# A nanobody against a DUF4440 protein from Idiomarinaceae

The surface covered by this nanobody lay across helices, strands and connecting loops of its target, a DUF4440 domain-containing protein from Idiomarinaceae. It was a mixed surface, with aromatic and aliphatic side chains set among charged ones.

Target sequence: MRYLLLAIAVLFSAAGTAQESVKETTTKAVEAFLYGASIGAPKAHDRFWAEELTYTSSSGERFGKDHLMSGMKDAKAKNPDNVKVWYGAEDIEVKQFGDTVVFNFTLTAEEEGKVTKYFYNTGVLVHRDGRWQAVNWNATKVP

Starting nanobody: DVQLQASGGGSVQAGGSLRLSCVASQNISSFYRMGWYRQVPGSQRERVALIYRTVIVAAGSVEGRFTISRDNAKNSIYLQMNNLKPEDSAVYYCRAVSKGVYWGQGTQVTVSS

A model of the two together, with the target as the first chain:
């Protein structure tokens, strides 16, 4: 599987982190995760979810990181040309409490050139090991 | 309500270069995904390149030859097309995604052998 990941890495080396706000850095972390989730990359999930994660799904199920990661044990990232559903984040609102952030957004799901689903998402992020990680996540389907 | 204006198409000999531009009517940082697509008569549009926020990906068929970029200050994205081949001849469209999906008008690229 060949991607243009090297070009991606070069573009991410730029100066944004030196003077970025918490809103900017947490937004970049969530968007990097959503890109990885769109292509089905287990490493993006492993990096983003903290070990103590509590996830509450839109179907009312509650589970942790081990359960979440078990569902993608042998998965490999898709070529972006084969991605059927792209996830995006809109209406981002960030509240900071020391090293902890409450991150609210509307998750969009795009399929076949149309946004077909919306979810209100709330995440609680902590800055740990030089990166933002999610310790709590809720998704609620937009009626 | 978002308007995208694509330009920069034209005729060029094989091996040549073109640069396509797409200007948006609103701040392009509001789109989480933007890209260039192309369409040959009788075929569906195919994705050529995309920007997902800061992540850039080109399709394998144009890897190393085409580069997508953006300039937020000019509300624009670009497609730099190098080493053009006759099979790159198509109508090229820009596309932007936020809560909705928006397409630009096409710009014709014709590559002669």
């Amino acid at each position: 599987m060949r991607y243009l990941l090297l070009a991606i890495a070069v573009l991410f080396s730029a100066a944004g982190t030196a003077q970025e706000s918490v809103k900017e850095t947490t937004t970049k972390a969530v968007e990097a995760f959503l890109y990885g989730a769109s292509i089905g990359a287990p490493k993006a999930h492993d990096r983003f979810w903290a070990e103590e994660l509590t996830y509450t799904s839109s179907s009312g199920e509650r589970f942790g990181k081990d359960h979440l990661m078990s569902g993608m044990k042998d998965a490999k990232a898709k070529n972006p040309d084969n991605v059927k559903v792209w996830y995006g984040a809109e209406d981002i609102e960030v509240k900071q409490f020391g090293d902890t952030v409450v991150f609210n957004f509307t998750l969009t799901a795009e399929e076949e050139g149309k946004v077909t689903k919306y979810f209100y998402n709330t995440g609680v992020l902590v800055h740990r090991d030089g990166r933002w990680q999610a310790v709590n996540w809720n998704a609620t389907k937009v009626p | 309500d978002v308007q995208l204006q694509a330009s920069g198409g034209g005729s060029v000999q094989a091996g040549g270069s073109l640069r396509l531009s797409c200007v948006a009517s609103q701040n392009i940082s509001s789109f989480y995904r933007m890209g260039w697509y192309r369409q040959v008569p009788g075929s569906q549009r195919e994705r050529v390149a995309l920007i997902y926020r800061t992540v850039i990906v080109a399709a394998g068929s144009v890897e190393g030859r085409f580069t997508i970029s953006r300039d937020n200050a000019k509300n624009s994205i670009y497609l730099q097309m190098n080493n053009l081949k006759p099979e790159d001849s198509a109508v090229y469209y820009c596309r932007a995604v936020s809560k909705g999906v928006y397409w630009g008008q096409g710009t014709q690229v014709t590559v002669s052998s």

All structures and binding outcomes here were computed, with no measured affinities behind them. Residues are numbered sequentially along each chain, without an antibody numbering scheme. Each design was made from the current lead, the best design up to that point.

## Design 1: I56L

The starting nanobody had no reliable pose, so no contacts could be assigned to its CDR2 residue I56. For binding to the target, I56L was predicted to be highly beneficial, and this design became the current lead. L56 made no persistent contact with the target, so the contacts did not explain the gain.

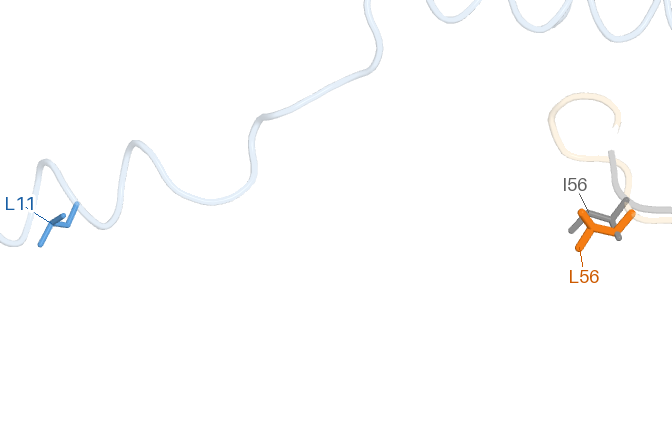
I56L near target L11, with the old side chain gray, the new one orange and the target residue blue. The close-ups each come from a single predicted structure, whose polar contacts are dashed; the text follows the consensus of the predictions, so the two can differ.

## Design 2: Y52F and R53L

In CDR2, Y52 had rested against target L34, Y35 and W86 and hydrogen-bonded to the backbone of Y87, while R53 lay against target E31 in a salt bridge. The predicted affinity conferred by Y52F and R53L trailed far behind that of the current lead. The nanobody could no longer be placed reliably. Losing the hydroxyl, the positive charge or both could have been responsible.

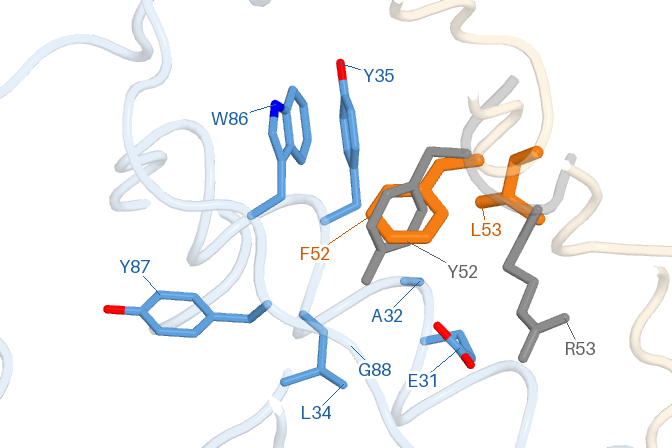
Y52F and R53L beside target E31, L34, Y35, W86 and Y87.

## Design 3: R53N

This replacement changed only R53, the CDR2 partner of target E31. As a result of R53N, much predicted affinity was lost, and no dependable pose emerged. Asparagine is polar but short and neutral, which suggested that arginine's reach, its charge or both mattered here.

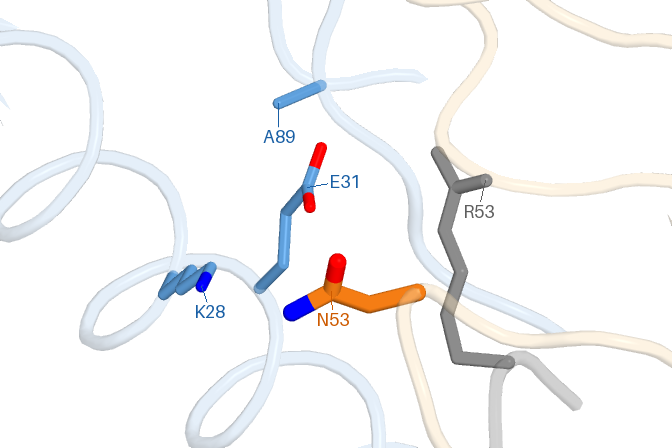
R53N with target K28, E31 and A89.

## Design 4: R53E and S98R

R53E reversed the charge facing target E31, while S98R replaced a CDR3 serine that had grazed target E90, T108 and V115. In the prediction, the pair was very harmful to binding and left the pose unresolved. A glutamate facing E31 would plausibly be repelled, although the effect of S98R could not be separated.

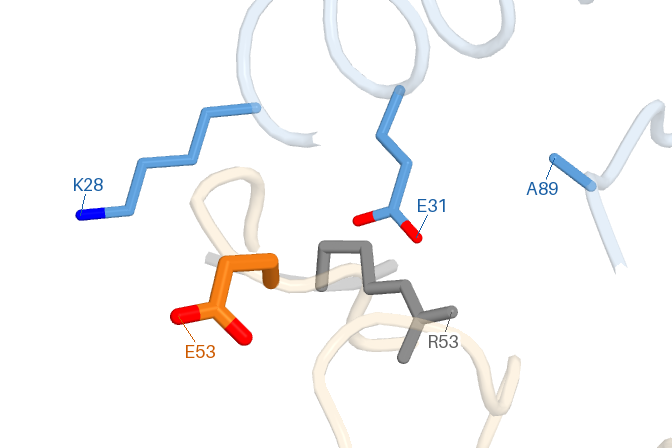
R53E with target K28, E31 and A89.

## Design 5: L50A and Y52N

The CDR2 residues L50 and Y52 had both leaned on target W86, with Y52 also covering L34 and Y35. With L50A and Y52N, computed affinity fell far short of the current lead's. No convincing complex formed, probably because the smaller side chains offered too little nonpolar surface to this patch.

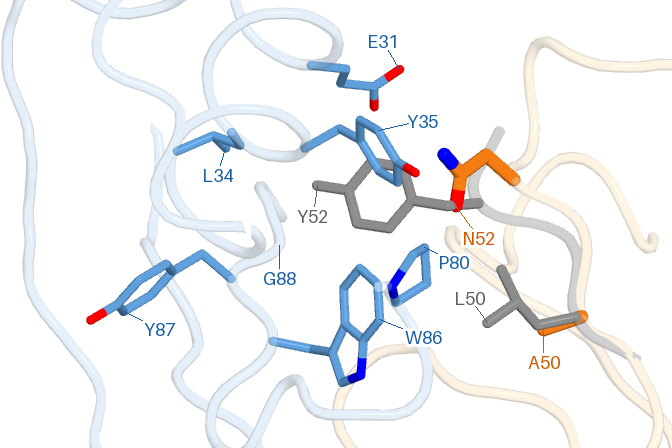
Y52N and L50A laid onto the earlier design's pose, near target L34, Y35, P80 and W86.

## Design 6: Y52H and K99R

Y52H put a smaller, more polar ring at the CDR2 position facing target L34, Y35 and W86. In CDR3, K99 had contacted target E90, formed a salt bridge with D91 and hydrogen-bonded through its backbone to Y118. The two replacements cost a great deal of predicted affinity, and the binding mode became uncertain. Since K99R preserved the charge, histidine seemed the likelier cause, though neither was tested alone.

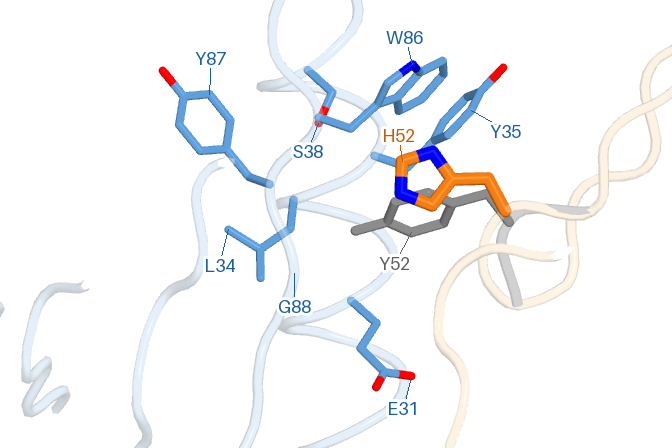
Y52H superimposed on the earlier design's pose, with target L34, Y35, W86 and Y87.

## Design 7: Y52R and A59I

Y52R introduced a charge opposite the same nonpolar patch, and A59I enlarged a CDR2 residue that had just reached target D81. For modelled binding, the combination was strongly detrimental, so the current lead still carried only I56L. There was no trustworthy pose to inspect, but arginine may have been a poor substitute for a ring among hydrophobic neighbours.

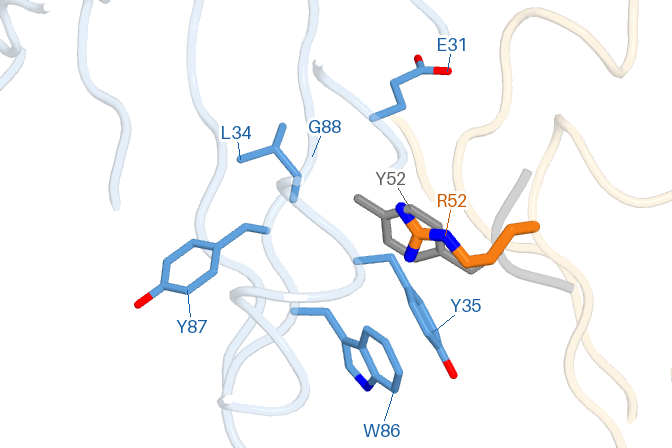
Y52R laid onto the earlier design's pose, with target E31, L34, Y35 and W86.

## Design 8: T54S and V101I

T54 in CDR2 had made no lasting target contact, and V101 in CDR3 had brushed target G113, K114 and V115. The predicted affinity conferred by T54S and V101I far exceeded that of the current lead, and both were carried forward.

The pose shifted. S54 hydrogen-bonded to target E31 through backbone and side chain, whereas I101 had no steady partner. Binder Y32 moved from target G88 to E110 and G113, and binder Y37 gained a hydrogen bond to target D81. Binder R47 lost its hydrogen bond to the target P80 backbone, and binder L50 eased away from target W86. Removing threonine's methyl group may have let CDR2 settle against E31, but neither replacement could be credited alone.

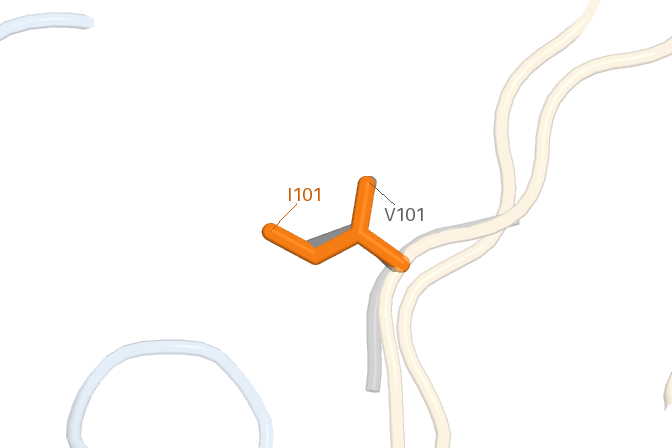
V101I, with the old binder laid onto the new pose and no target residue close enough to draw.

## Design 9: R33Y and S98Y

R33 in CDR1 had lain against target W86 and formed a salt bridge with E110, while S98 in CDR3 skimmed target G113. As a result of R33Y and S98Y, predicted affinity dropped sharply. Y33 kept the W86 contact without the salt bridge, Y98 found no stable partner, and binder Y32 lost its packing against target G113. The missing charge opposite E110 was a plausible cause.

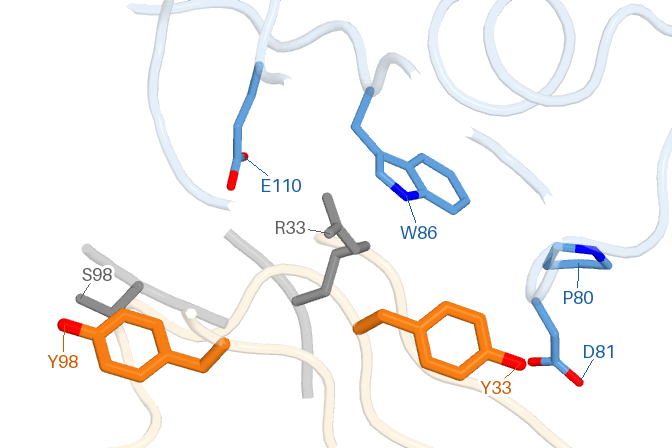
R33Y and S98Y, with target P80, D81, W86 and E110.

## Design 10: Y32R and Y52F

Y32 in CDR1 had sat against target E110 and G113. Y52 in CDR2 still covered target L34, Y35 and W86 and bonded to the Y87 backbone. For binding to the target, Y32R with Y52F was predicted to be beneficial, and this design became the current lead.

R32 contacted target E110 and V115, forming a salt bridge with E110 and a hydrogen bond to the G113 backbone. Binder I101 also settled against G113. F52 kept the nonpolar contacts without the Y87 bond, so the hydroxyl was dispensable in this setting. The new charge pair probably helped, although its contribution was not isolated.

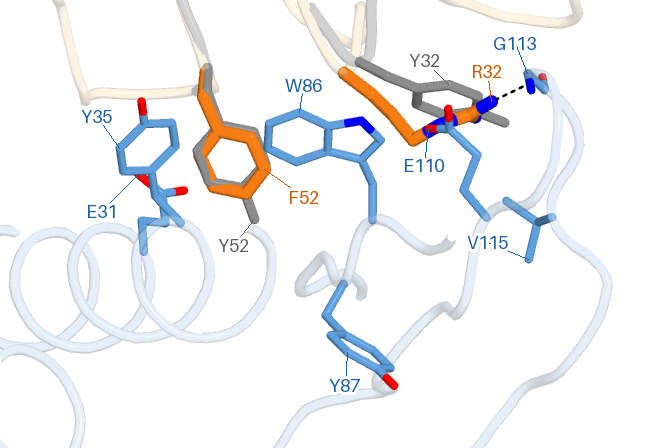
Y52F and Y32R, with target Y35, W86, Y87, E110, G113 and V115.

## Design 11: L50Q

By now, L50 in CDR2 made only glancing contact with target Y35, P80 and W86. The computed affinity with L50Q lay far below that of the current lead. Q50 brushed the same residues, but the binder's framework residue R47 lost a hydrogen bond to target N79. Leucine may have supported the neighbouring interface in a way that polar glutamine could not.

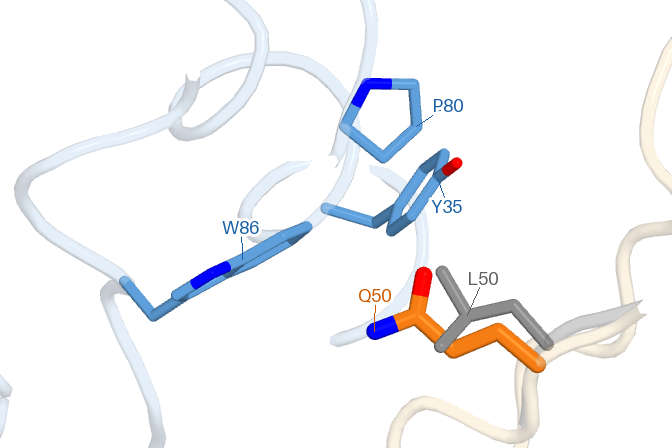
L50Q among target Y35, P80 and W86.

## Design 12: F52K and V55Y

Within CDR2, F52 had nestled against target L34, Y35 and W86, and V55 against target A32 and Y35. With F52K and V55Y, a large amount of predicted affinity was lost, along with any reliable placement. Lysine probably suited the hydrophobic patch poorly, and the bulkier Y55 may have crowded the target helix.

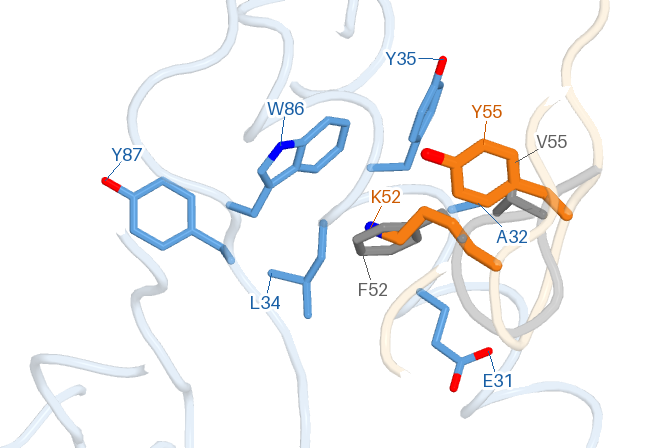
F52K and V55Y laid onto the earlier design's pose, with target A32, L34, Y35 and W86.

## Design 13: S98L and K99N

The CDR3 residues S98 and K99 had each touched target G113 only lightly. For predicted binding, S98L and K99N were essentially inconsequential, and neither was kept. L98 and N99 remained at the margin of target G113, with N99 also grazing K114. Binder V97 gained packing against G113, and binder G100 formed a main-chain hydrogen bond with it, but these additions brought no evident advantage.

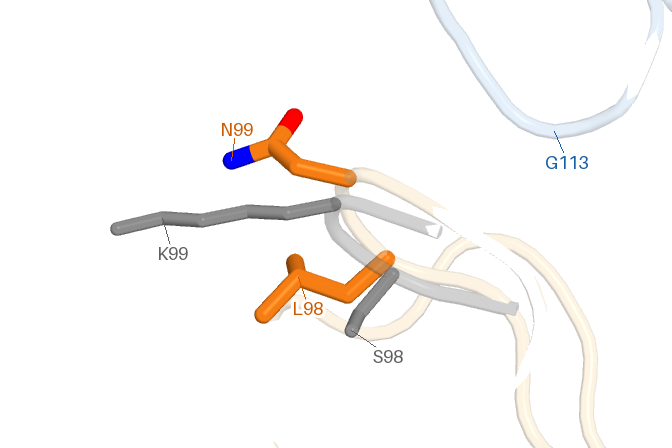
K99N and S98L near target G113.

## Design 14: V97T and S98L

Also in CDR3, V97 had skimmed target E110 and G113, and S98 only G113. The expected affinity conferred by V97T and S98L trailed that of the current lead. T97 retained only the faint E110 contact, while L98 still brushed G113. Because S98L had been tolerated in design 13, the polar threonine was the likelier cause, unless K99N had masked a cost there.

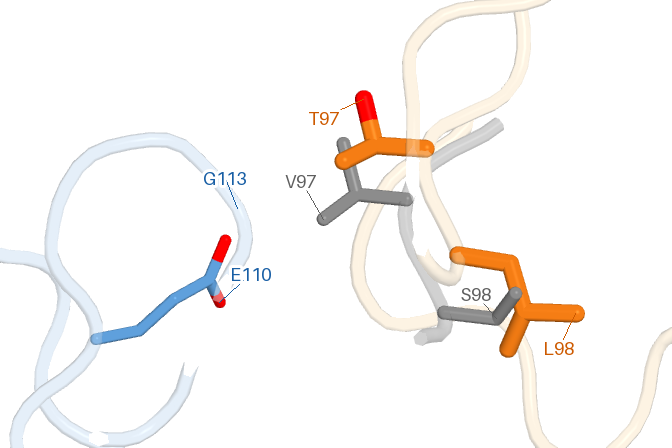
V97T and S98L near target E110 and G113.

## Design 15: S54N and V57T

In CDR2, S54 had hydrogen-bonded to target E31, and V57 had rested on target Y35. As a result of S54N and V57T, modelled affinity was lost. Yet N54 kept the hydrogen bonds and added packing against target K28 and E31, while T57 stayed on Y35. The contacts did not account for the decline.

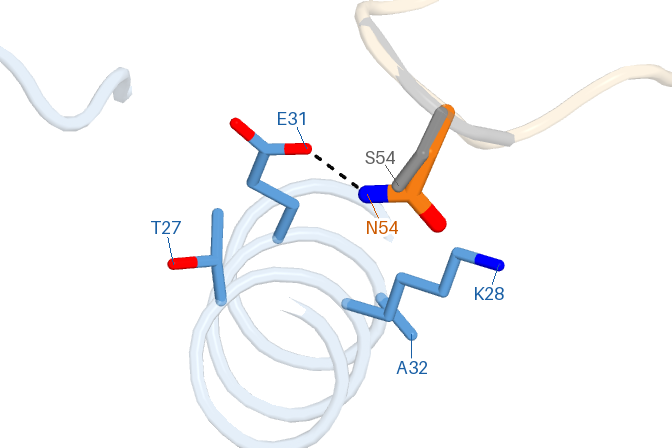
S54N with target T27, K28, E31 and A32.

## Design 16: S54E

Here the CDR2 serine bonded to target E31 was replaced on its own. S54E was predicted to be very harmful to binding. E54 lay against target K28 without the E31 hydrogen bonds, and binder R47 lost its packing against target D81. The longer, acidic side chain was probably repelled by E31.

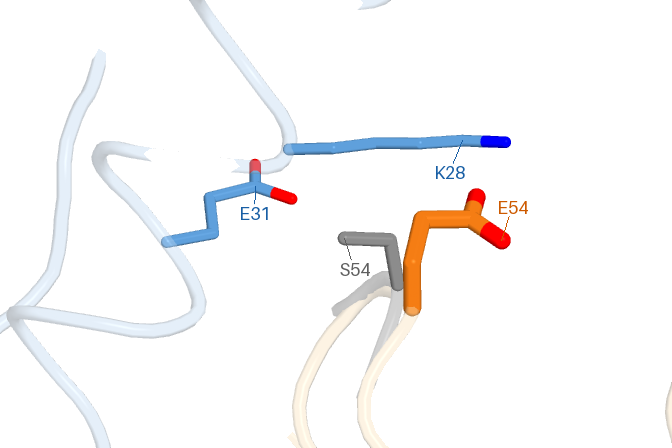
S54E with target K28 and E31.

## Design 17: R33H and R53T

R33 in CDR1 had contacted target W86 and paired with E110. R53 in CDR2 still lay against target E31, but its salt bridge was now with E90. The predicted affinity with R33H and R53T fell far behind that of the current lead.

The pose shifted. H33 kept the W86 contact and hydrogen-bonded to E110, and T53 still touched E31, but neither formed a salt bridge. Binder R32 also lost its packing against target E110 and V115 and its bond to the G113 backbone. Removing the positive charges probably loosened the hold on this acidic surface.

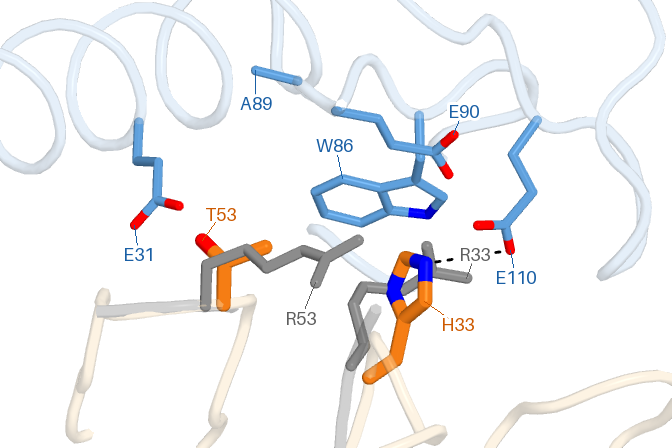
R33H and R53T, with target E31, W86, E90 and E110.

## What this target wants from a binder

Design 10 was the best overall, carrying Y32R, Y52F, T54S, I56L and V101I. Its predicted binding was far better than that of the starting nanobody, and its interface was modelled with confidence.

Final nanobody: DVQLQASGGGSVQAGGSLRLSCVASQNISSFRRMGWYRQVPGSQRERVALIFRSVLVAAGSVEGRFTISRDNAKNSIYLQMNNLKPEDSAVYYCRAVSKGIYWGQGTQVTVSS

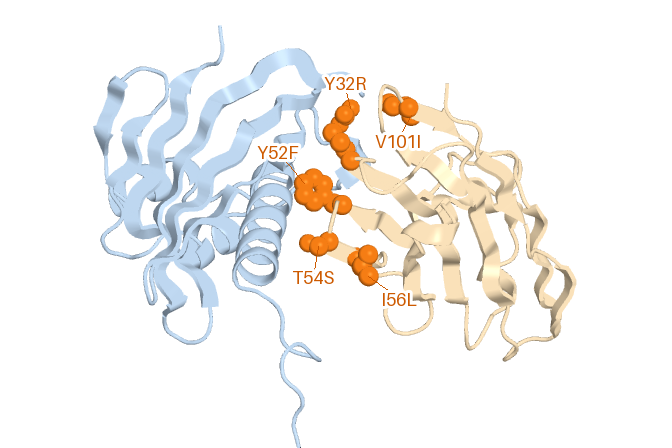
The whole final complex, with the target pale blue, the binder pale orange and the side chains that differ from the start as orange spheres.

The predictions favored a hydrophobic centre flanked by arginines. At the centre, binder F52 covered target L34, Y35 and W86, with binder V55 and V57 also against Y35. Around it, binder R32 and R33 paired with target E110, R53 with target E90, and framework R47 with target D81. They also favored a small hydrogen-bonding serine at binder position 54, facing target E31, and leucines at 50 and 56, although these leucines made little or no direct contact. CDR3 stayed peripheral, with I101 against target G113.

The predictions argued against polar or charged substitutes for the phenyl ring at binder position 52, against giving up arginine at 33 or 53, and against glutamine at 50 or an acid facing target E31. The evidence was most direct at positions 50, 53 and 54, where single replacements were tested, while that for 33 and 52 came only from paired changes.